Our target is a bacterial protein containing a MazG-like NTP pyrophosphohydrolase domain. The site is mostly helical, with a short stretch of loop, and it mixes charged and hydrophobic side chains.

Here is the target sequence: MSLDELGQRAMSIHALYDRMNLHERGRVWTREEFMLGFVGDVGDLAKLVMAQEGARKARGGPDALDHELADCLWSVLVIAKLYGVDLEAAFHRTMTELEHVIASKIPCERD

The binder is a nanobody, and it starts as: EVQLLESGGGLVQPGGSLRLSCAASGFDDIYYMMSWVRQAPGKGPEWVSGIIEFLGSTYYADSVKGRFTISRDNSKNTLYLQMNSLRAEDTAVYYCAKSRMRGGYFEMDYRGQGTLVTVSS

Structure prediction before any mutation:
């Protein structure tokens, strides 16, 4: 499944949130508000990662990390669609640049 | 610890005004909504109005638009609800609430003890 297909699925859920918020709160969220929702998801993800690394038992059940990772991905996909970002192309360009930058900082082999 | 304490309720005639206050303390969050929720006798809770501190955004239920104004004084850490043109159906216990933001929705974390507003002639 391509990033574009995942983004389309993410936007269908975004539309459901718009309908819910309009019904319950009288208006849809702005892009800034969805960005703050993403910040909330990142905070929850950080807590789950710290629990996994420091605990011999899971907190929040066996699917909590999977769920939170999916929530974070959802937010990234939605923001990309809202701003018309071709996320797959942007990701590849960024990874190519990082390869060059990071490789340039690794000492050359000698022997 | 988060603490929310409402005040300013009372008895008022239809068409009158009241201003509710909520003293808030103990917040560790940066990104949250403060809101007013009311519960009339024999009914479920009804969200009334909210404000997102970081954005300065305000929200109102259709039942109160144009009559109620939410505001906040950051220097006093106090939330206000100015209620004008009060009607009998506005009679309720009014609660101050804090909600965190995550995903695409608000999630209520804390609620105060409430202050009673009675609108009757």
């Amino acid at each position: 499944m391509s990033l574009d297909e995942l983004g389309q699925r993410a936007m269908s859920i975004h539309a459901l949130y718009d309908r819910m918020n309009l019904h319950e709160r009288g208006r849809v969220w702005t892009r800034e508000e969805f960005m703050l929702g993403f910040v909330g998801d990142v905070g929850d993800l950080a807590k789950l990662v710290m629990a996994q690394e420091g605990a011999r038992k899971a907190r929040g059940g066996p699917d909590a990390l999977d769920h939170e990772l999916a929530d974070c991905l959802w937010s990234v996909l939605v923001i990309a669609k809202l701003y018309g970002v071709d996320l797959e192309a942007a990701f590849h360009r960024t990874m190519t640049e990082l390869e060059h930058v990071i490789a340039s900082k690794i000492p050359c082999e000698r022997d | 610890e988060v603490q929310l304490l409402e005040s300013g309720g009372g008895l008022v005639q239809p068409g009158g005004s009241l201003r509710l206050s909520c003293a808030a303390s103990g917040f560790d969050d940066i990104y949250y909504m403060m809101s007013w929720v009311r519960q009339a006798p024999g009914k479920g809770p009804e969200w009334v109005s909210g404000i997102i501190e970081f954005l300065g955004s305000t929200y109102y239920a259709d039942s109160v638009k144009g009559r109620f104004t939410i505001s906040r004084d950051n220097s006093k850490n106090t939330l206000y609800l100015q209620m004008n043109s009060l009607r009998a159906e506005d009679t309720a216990v009014y609660y101050c609430a804090k909600s965190r933001m995550r995903g695409g929705y608000f999630e209520m974390d804390y609620r105060g003890q409430g202050t009673l507003v009675t609108v009757s002639s």

Both chains are numbered sequentially, with no antibody scheme. Every structure and binding effect here comes from computation rather than measurement. Each trial mutates the best binder so far, which we call the template, and is judged against it.

## Trial 1: F106M

We begin in the binder's CDR3 loop, where F106 rests against the target's W29. Following F106M, predicted affinity decreases, so we keep the starting design. The variant has no reliable pose to inspect, but a flexible methionine may be a poor substitute for a flat ring beside tryptophan.

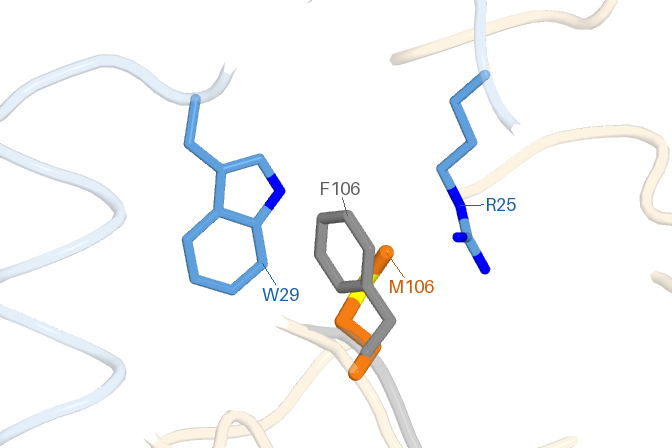
F106M near target R25 and W29, with the old side chain gray, the new one orange and target residues blue. Throughout, dashed lines are the polar contacts of just the one model drawn; the text goes by what most predictions agree on, which may be fewer bonds.

## Trial 2: Y31N

Over in CDR1, Y31 lies against L36 and V39 of the target. The predicted effect of Y31N on binding is favorable, and this variant becomes the template. Asparagine keeps those contacts, and the binder's neighboring I30 now reaches target L36. Perhaps the smaller side chain lets the loop settle against this hydrophobic patch.

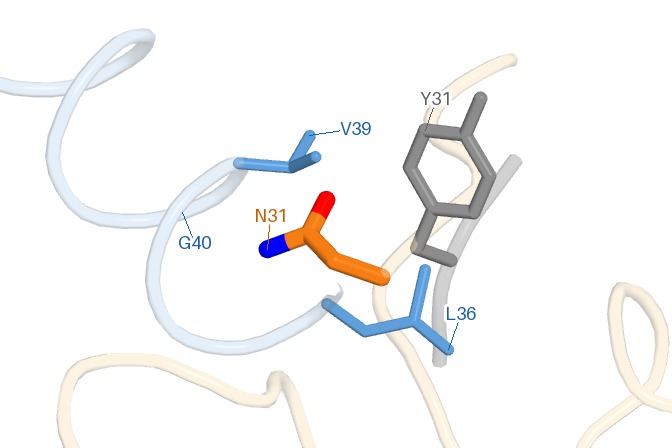
Y31N beside target L36, V39 and G40.

## Trial 3: I52S and E53W

In CDR2, I52 sits against the target's E33, while E53 has no steady partner. Together, I52S and E53W greatly weaken predicted affinity, and neither is kept. No dependable pose emerges, and this trial alone cannot tell us which mutation is responsible.

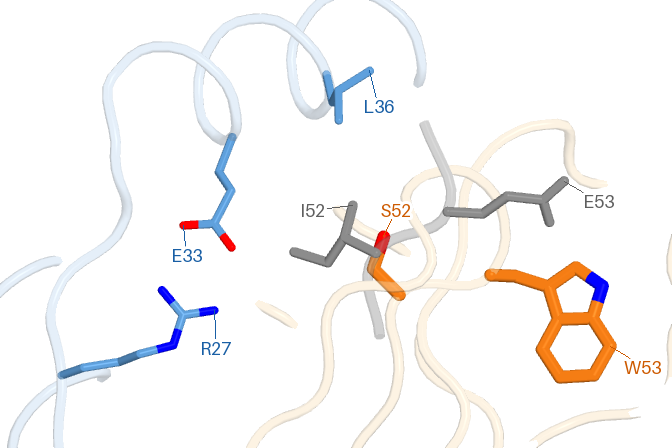
I52S and E53W with target R27, E33 and L36.

## Trial 4: F106W

In the current template, F106 touches target R25 as well as W29. The F106W variant is predicted to bind less strongly, so phenylalanine stays. Tryptophan reaches further, adding target N21 and R27, but elsewhere the binder's I30, N31 and R102 lose touch with target L36, V39 and G40, respectively. The larger ring seems to make room for itself by shifting the rest of the interface.

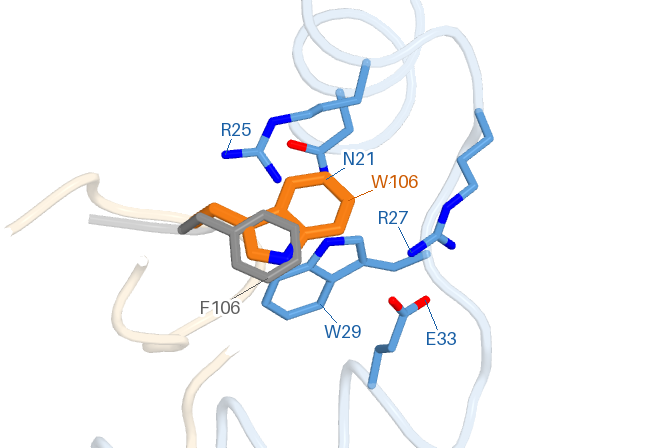
F106W among target N21, R25, R27, W29 and E33.

## Trial 5: Y59F

Y59, in CDR2, leans on the target's R27 and hydrogen-bonds to its E33. Introduced into the template, Y59F produces essentially no net change in predicted binding, and we keep tyrosine. The hydrogen bond goes with the hydroxyl, while the ring now contacts target R25, R27, W29 and E33. Either that packing compensates or the bond is worth little.

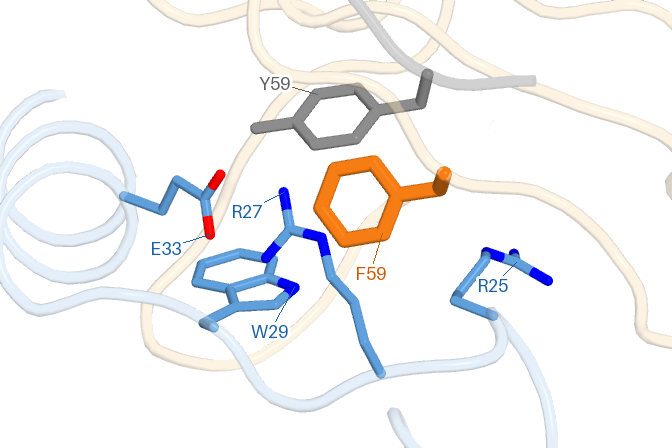
Y59F with target R25, R27, W29 and E33.

## Trial 6: I52R

Now the binder's I52, lying against target E33, becomes arginine. Predicted affinity falls sharply, and the template stands. You might expect arginine to pair with the glutamate, but the variant cannot be placed with confidence. A plausible reading is that this spot suits a compact hydrophobic side chain and cannot accommodate a long, charged one.

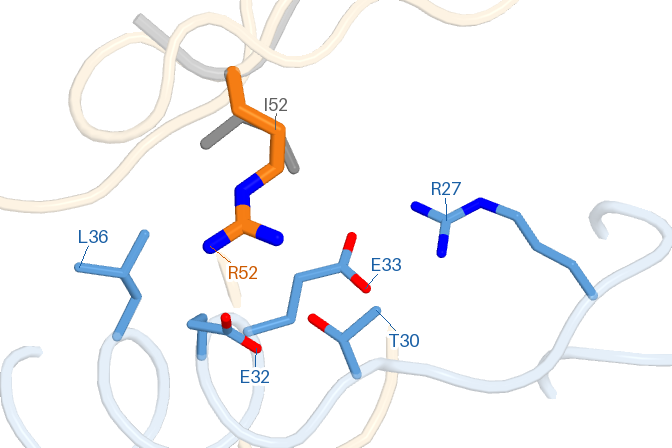
I52R, laid onto the earlier design's pose, with target R27, T30, E32, E33 and L36.

## Trial 7: R102L and G104P

In CDR3, R102 touches target G40 and forms salt bridges with target D41, D44, E68 and D71. The binder's G104 hydrogen-bonds through its backbone to target N21. The computed effect of R102L with G104P is strongly unfavorable, and we discard the pair. There is no trustworthy pose. Leucine removes the charge and proline constrains the backbone, so either could be to blame.

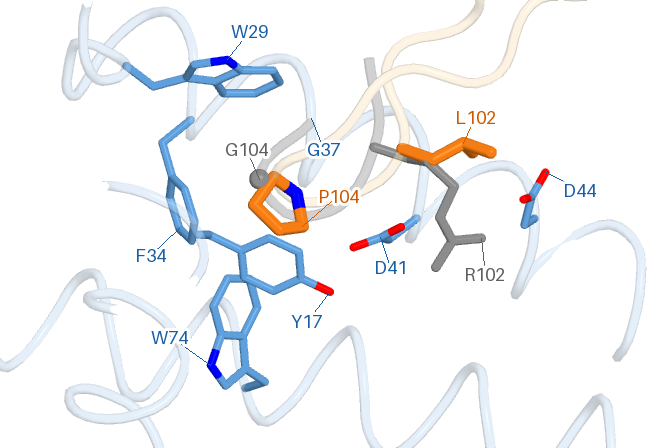
R102L and G104P with target residues including G37, D41 and D44.

## Trial 8: S99E

S99, also in CDR3, makes no lasting contact with the target. S99E greatly improves predicted affinity and joins Y31N in the template. The glutamate forms a salt bridge with target R25, probably because it has both the reach and the charge that serine lacks. The binder's Y59 loses its hydrogen bond to target E33, apparently an affordable loss.

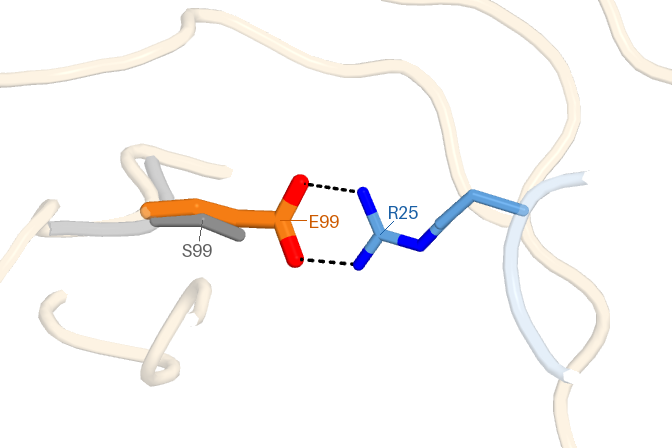
S99E beside target R25.

## Trial 9: Y105G

Further along CDR3, Y105 lies against the target's Y17 and M20. The Y105G variant is expected to bind about as strongly as the template, which stays unchanged. Glycine only grazes target Y17, M20, N21 and W29. Since a whole ring can go at no clear cost, its packing probably contributes little overall.

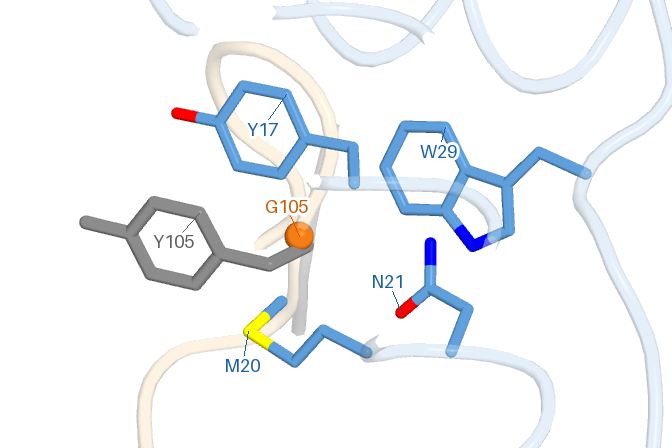
Y105G near target Y17, M20, N21 and W29.

## Trial 10: R100S

The binder's R100 forms a salt bridge with target D44. Placed in the template, R100S produces a loss in modelled binding, so arginine stays. Serine finds no steady partner, and the effect spreads: binder R102 loses its bridges to target D41, E68 and D71, and ends up near the target's K47, another positive charge. So R100 may also help hold R102 in position.

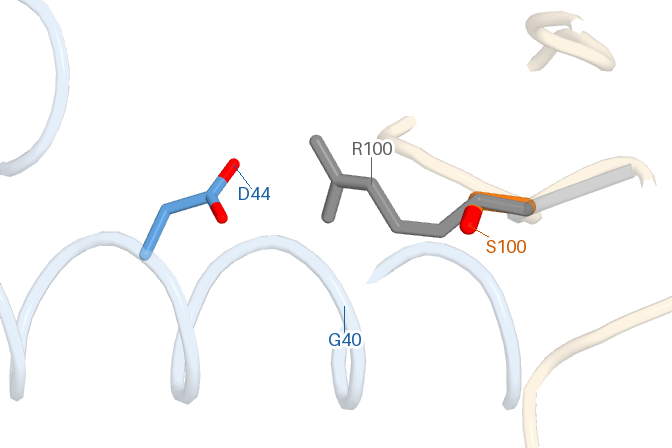
R100S with target G40 and D44.

## Trial 11: I52S

We return to the binder's I52, against target E33, and try serine by itself. Following I52S, predicted affinity drops steeply, and isoleucine is retained. Serine makes no consistent target contact, likely being too small and polar to fill the space. This mutation could account for the loss in trial 3, though the template has since changed and E53W remains untested alone.

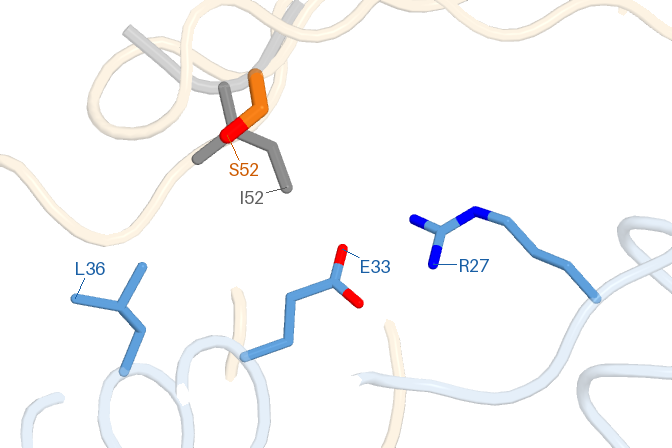
I52S near target R27, E33 and L36.

## Trial 12: M34L and Y105G

M34, in CDR1, has no steady contact with the target, while the binder's Y105 still rests on target Y17 and M20. The predicted effect of M34L with Y105G is favorable, and both enter the template. Leucine has no steady target contact either, and glycine again just brushes the surface, so the contacts do not explain the gain. Because Y105G alone was neutral, we can suspect M34L, whether by itself or in combination.

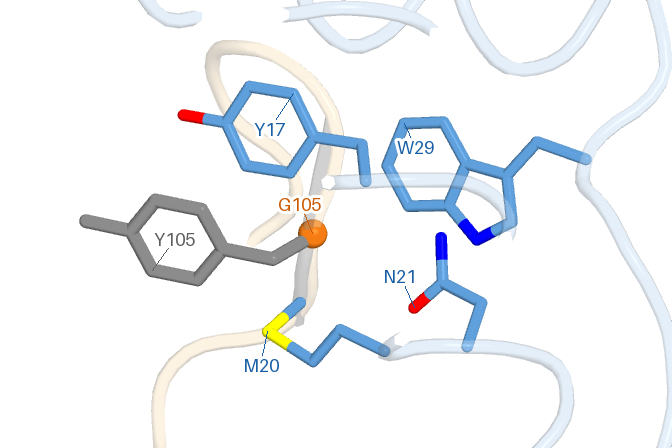
Y105G, from this pair of mutations, with target Y17, M20, N21 and W29.

## Trial 13: I52G and G103I

The binder's I52 contacts target E33, and its G103 makes backbone hydrogen bonds to target D41 and to the backbone of target G37. Together, I52G and G103I severely weaken predicted affinity, and we leave them behind. No convincing pose is found. Losing I52 has been costly before, and a branched side chain at 103 could crowd the target helix, but we cannot separate the effects.

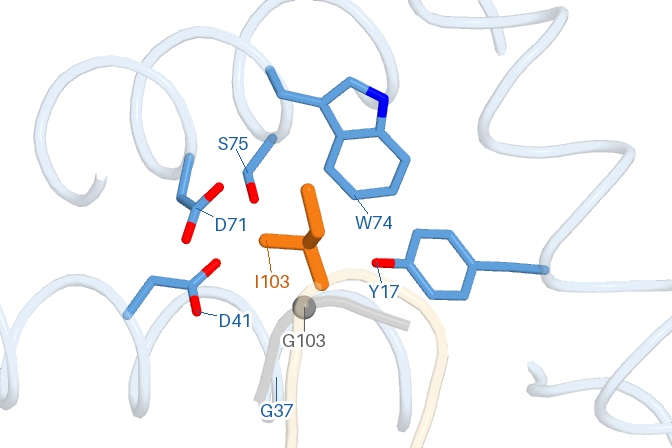
G103I among target residues including G37, D41, D71 and W74.

## Trial 14: N31I and G104L

The binder's N31 touches target L36 and V39, and its G104 has that backbone hydrogen bond to target N21. The variant carrying N31I and G104L is predicted to bind far less strongly than the template, and is dropped. Its pose is uncertain. Both variants that replace G104 fare badly, hinting that the loop needs glycine there, although each carries another mutation.

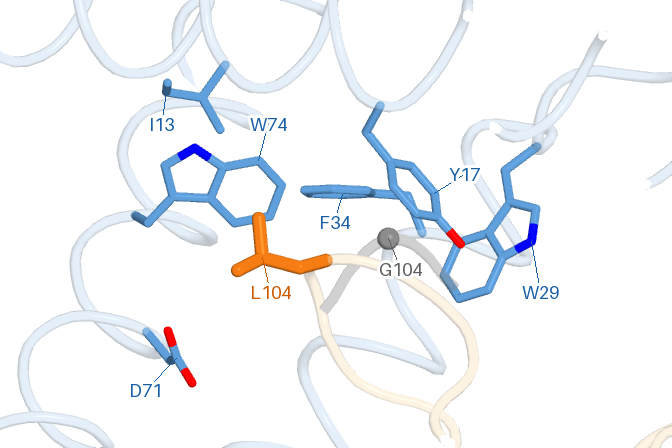
G104L among target residues including Y17, W29, F34 and W74.

## Trial 15: R102H

Here we change only R102, the binder residue that touches target G40 and bridges to D41, D44, E68 and D71. R102H produces a loss in computed binding, and the template keeps arginine. Histidine still touches target G40 and hydrogen-bonds to D41, but the salt bridges are gone. Shorter and mostly uncharged, it is presumably a poorer match for this acidic cluster.

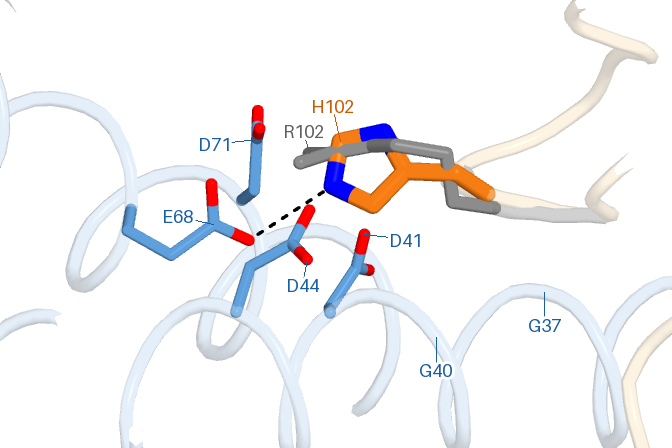
R102H with target G37, G40, D41, D44, E68 and D71.

## Trial 16: F106D

The binder's F106, against target R25 and W29, now becomes aspartate. Predicted affinity decreases greatly, and the template is unchanged. Aspartate touches W29 but makes no salt bridge with R25. Binder Y59 regains its hydrogen bond to target E33, while binder I30 loses target V39. Taken with methionine and tryptophan, this suggests that the position suits a nonpolar ring of phenylalanine's size.

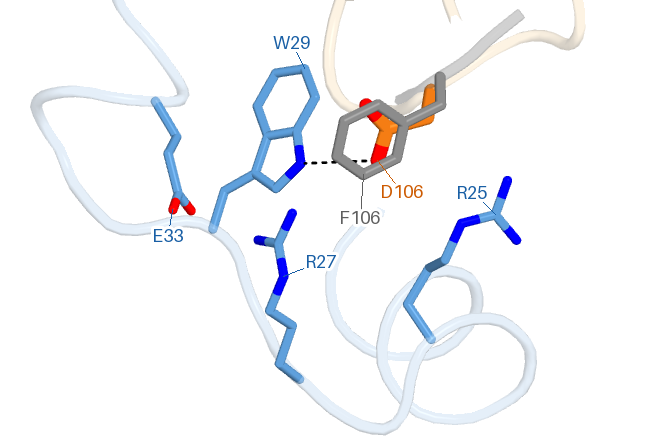
F106D near target R25, R27, W29 and E33.

## What this target wants

The best design of the series is the template from trial 12. It carries Y31N, M34L, S99E and Y105G, and is predicted to bind far more strongly than the start.

Its sequence is: EVQLLESGGGLVQPGGSLRLSCAASGFDDINYMLSWVRQAPGKGPEWVSGIIEFLGSTYYADSVKGRFTISRDNSKNTLYLQMNSLRAEDTAVYYCAKERMRGGGFEMDYRGQGTLVTVSS

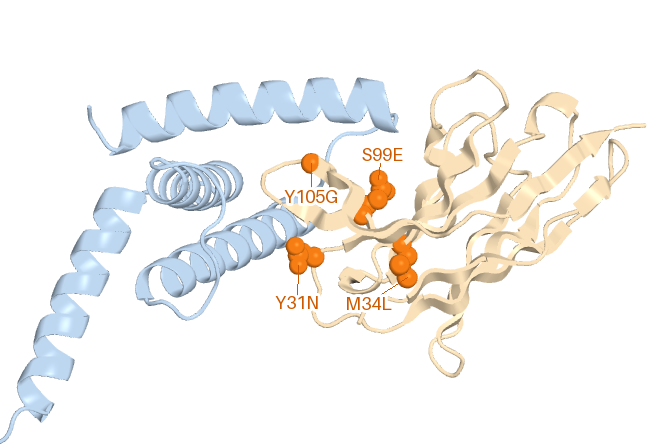
The final complex, with the target pale blue, the binder pale orange and side chains that differ from the start as orange spheres.

The predictions favor a CDR3 whose charges complement the site: glutamate at 99 for target R25, and arginines at 100 and 102 for the acidic cluster around target D44. They also favor hydrophobic side chains of a particular size, with isoleucine at 52 against target E33 and phenylalanine at 106 against target R25 and W29. Glycines at 103 and 104 supply backbone hydrogen bonds and look worth keeping, though neither was changed alone.

At the target's L36 and V39, the predictions prefer asparagine to tyrosine at binder position 31, alongside I30. The binder's W47, L55 and M101 add packing that these trials do not test. Position 59 tolerates phenylalanine, 105 can do without its ring, and leucine at 34 is favored in company with that glycine.

What the predictions discourage is removing the charge at 100 or 102, shrinking I52, or enlarging F106. They also discourage putting a charge at 52 or 106 simply because the target has an opposite charge nearby.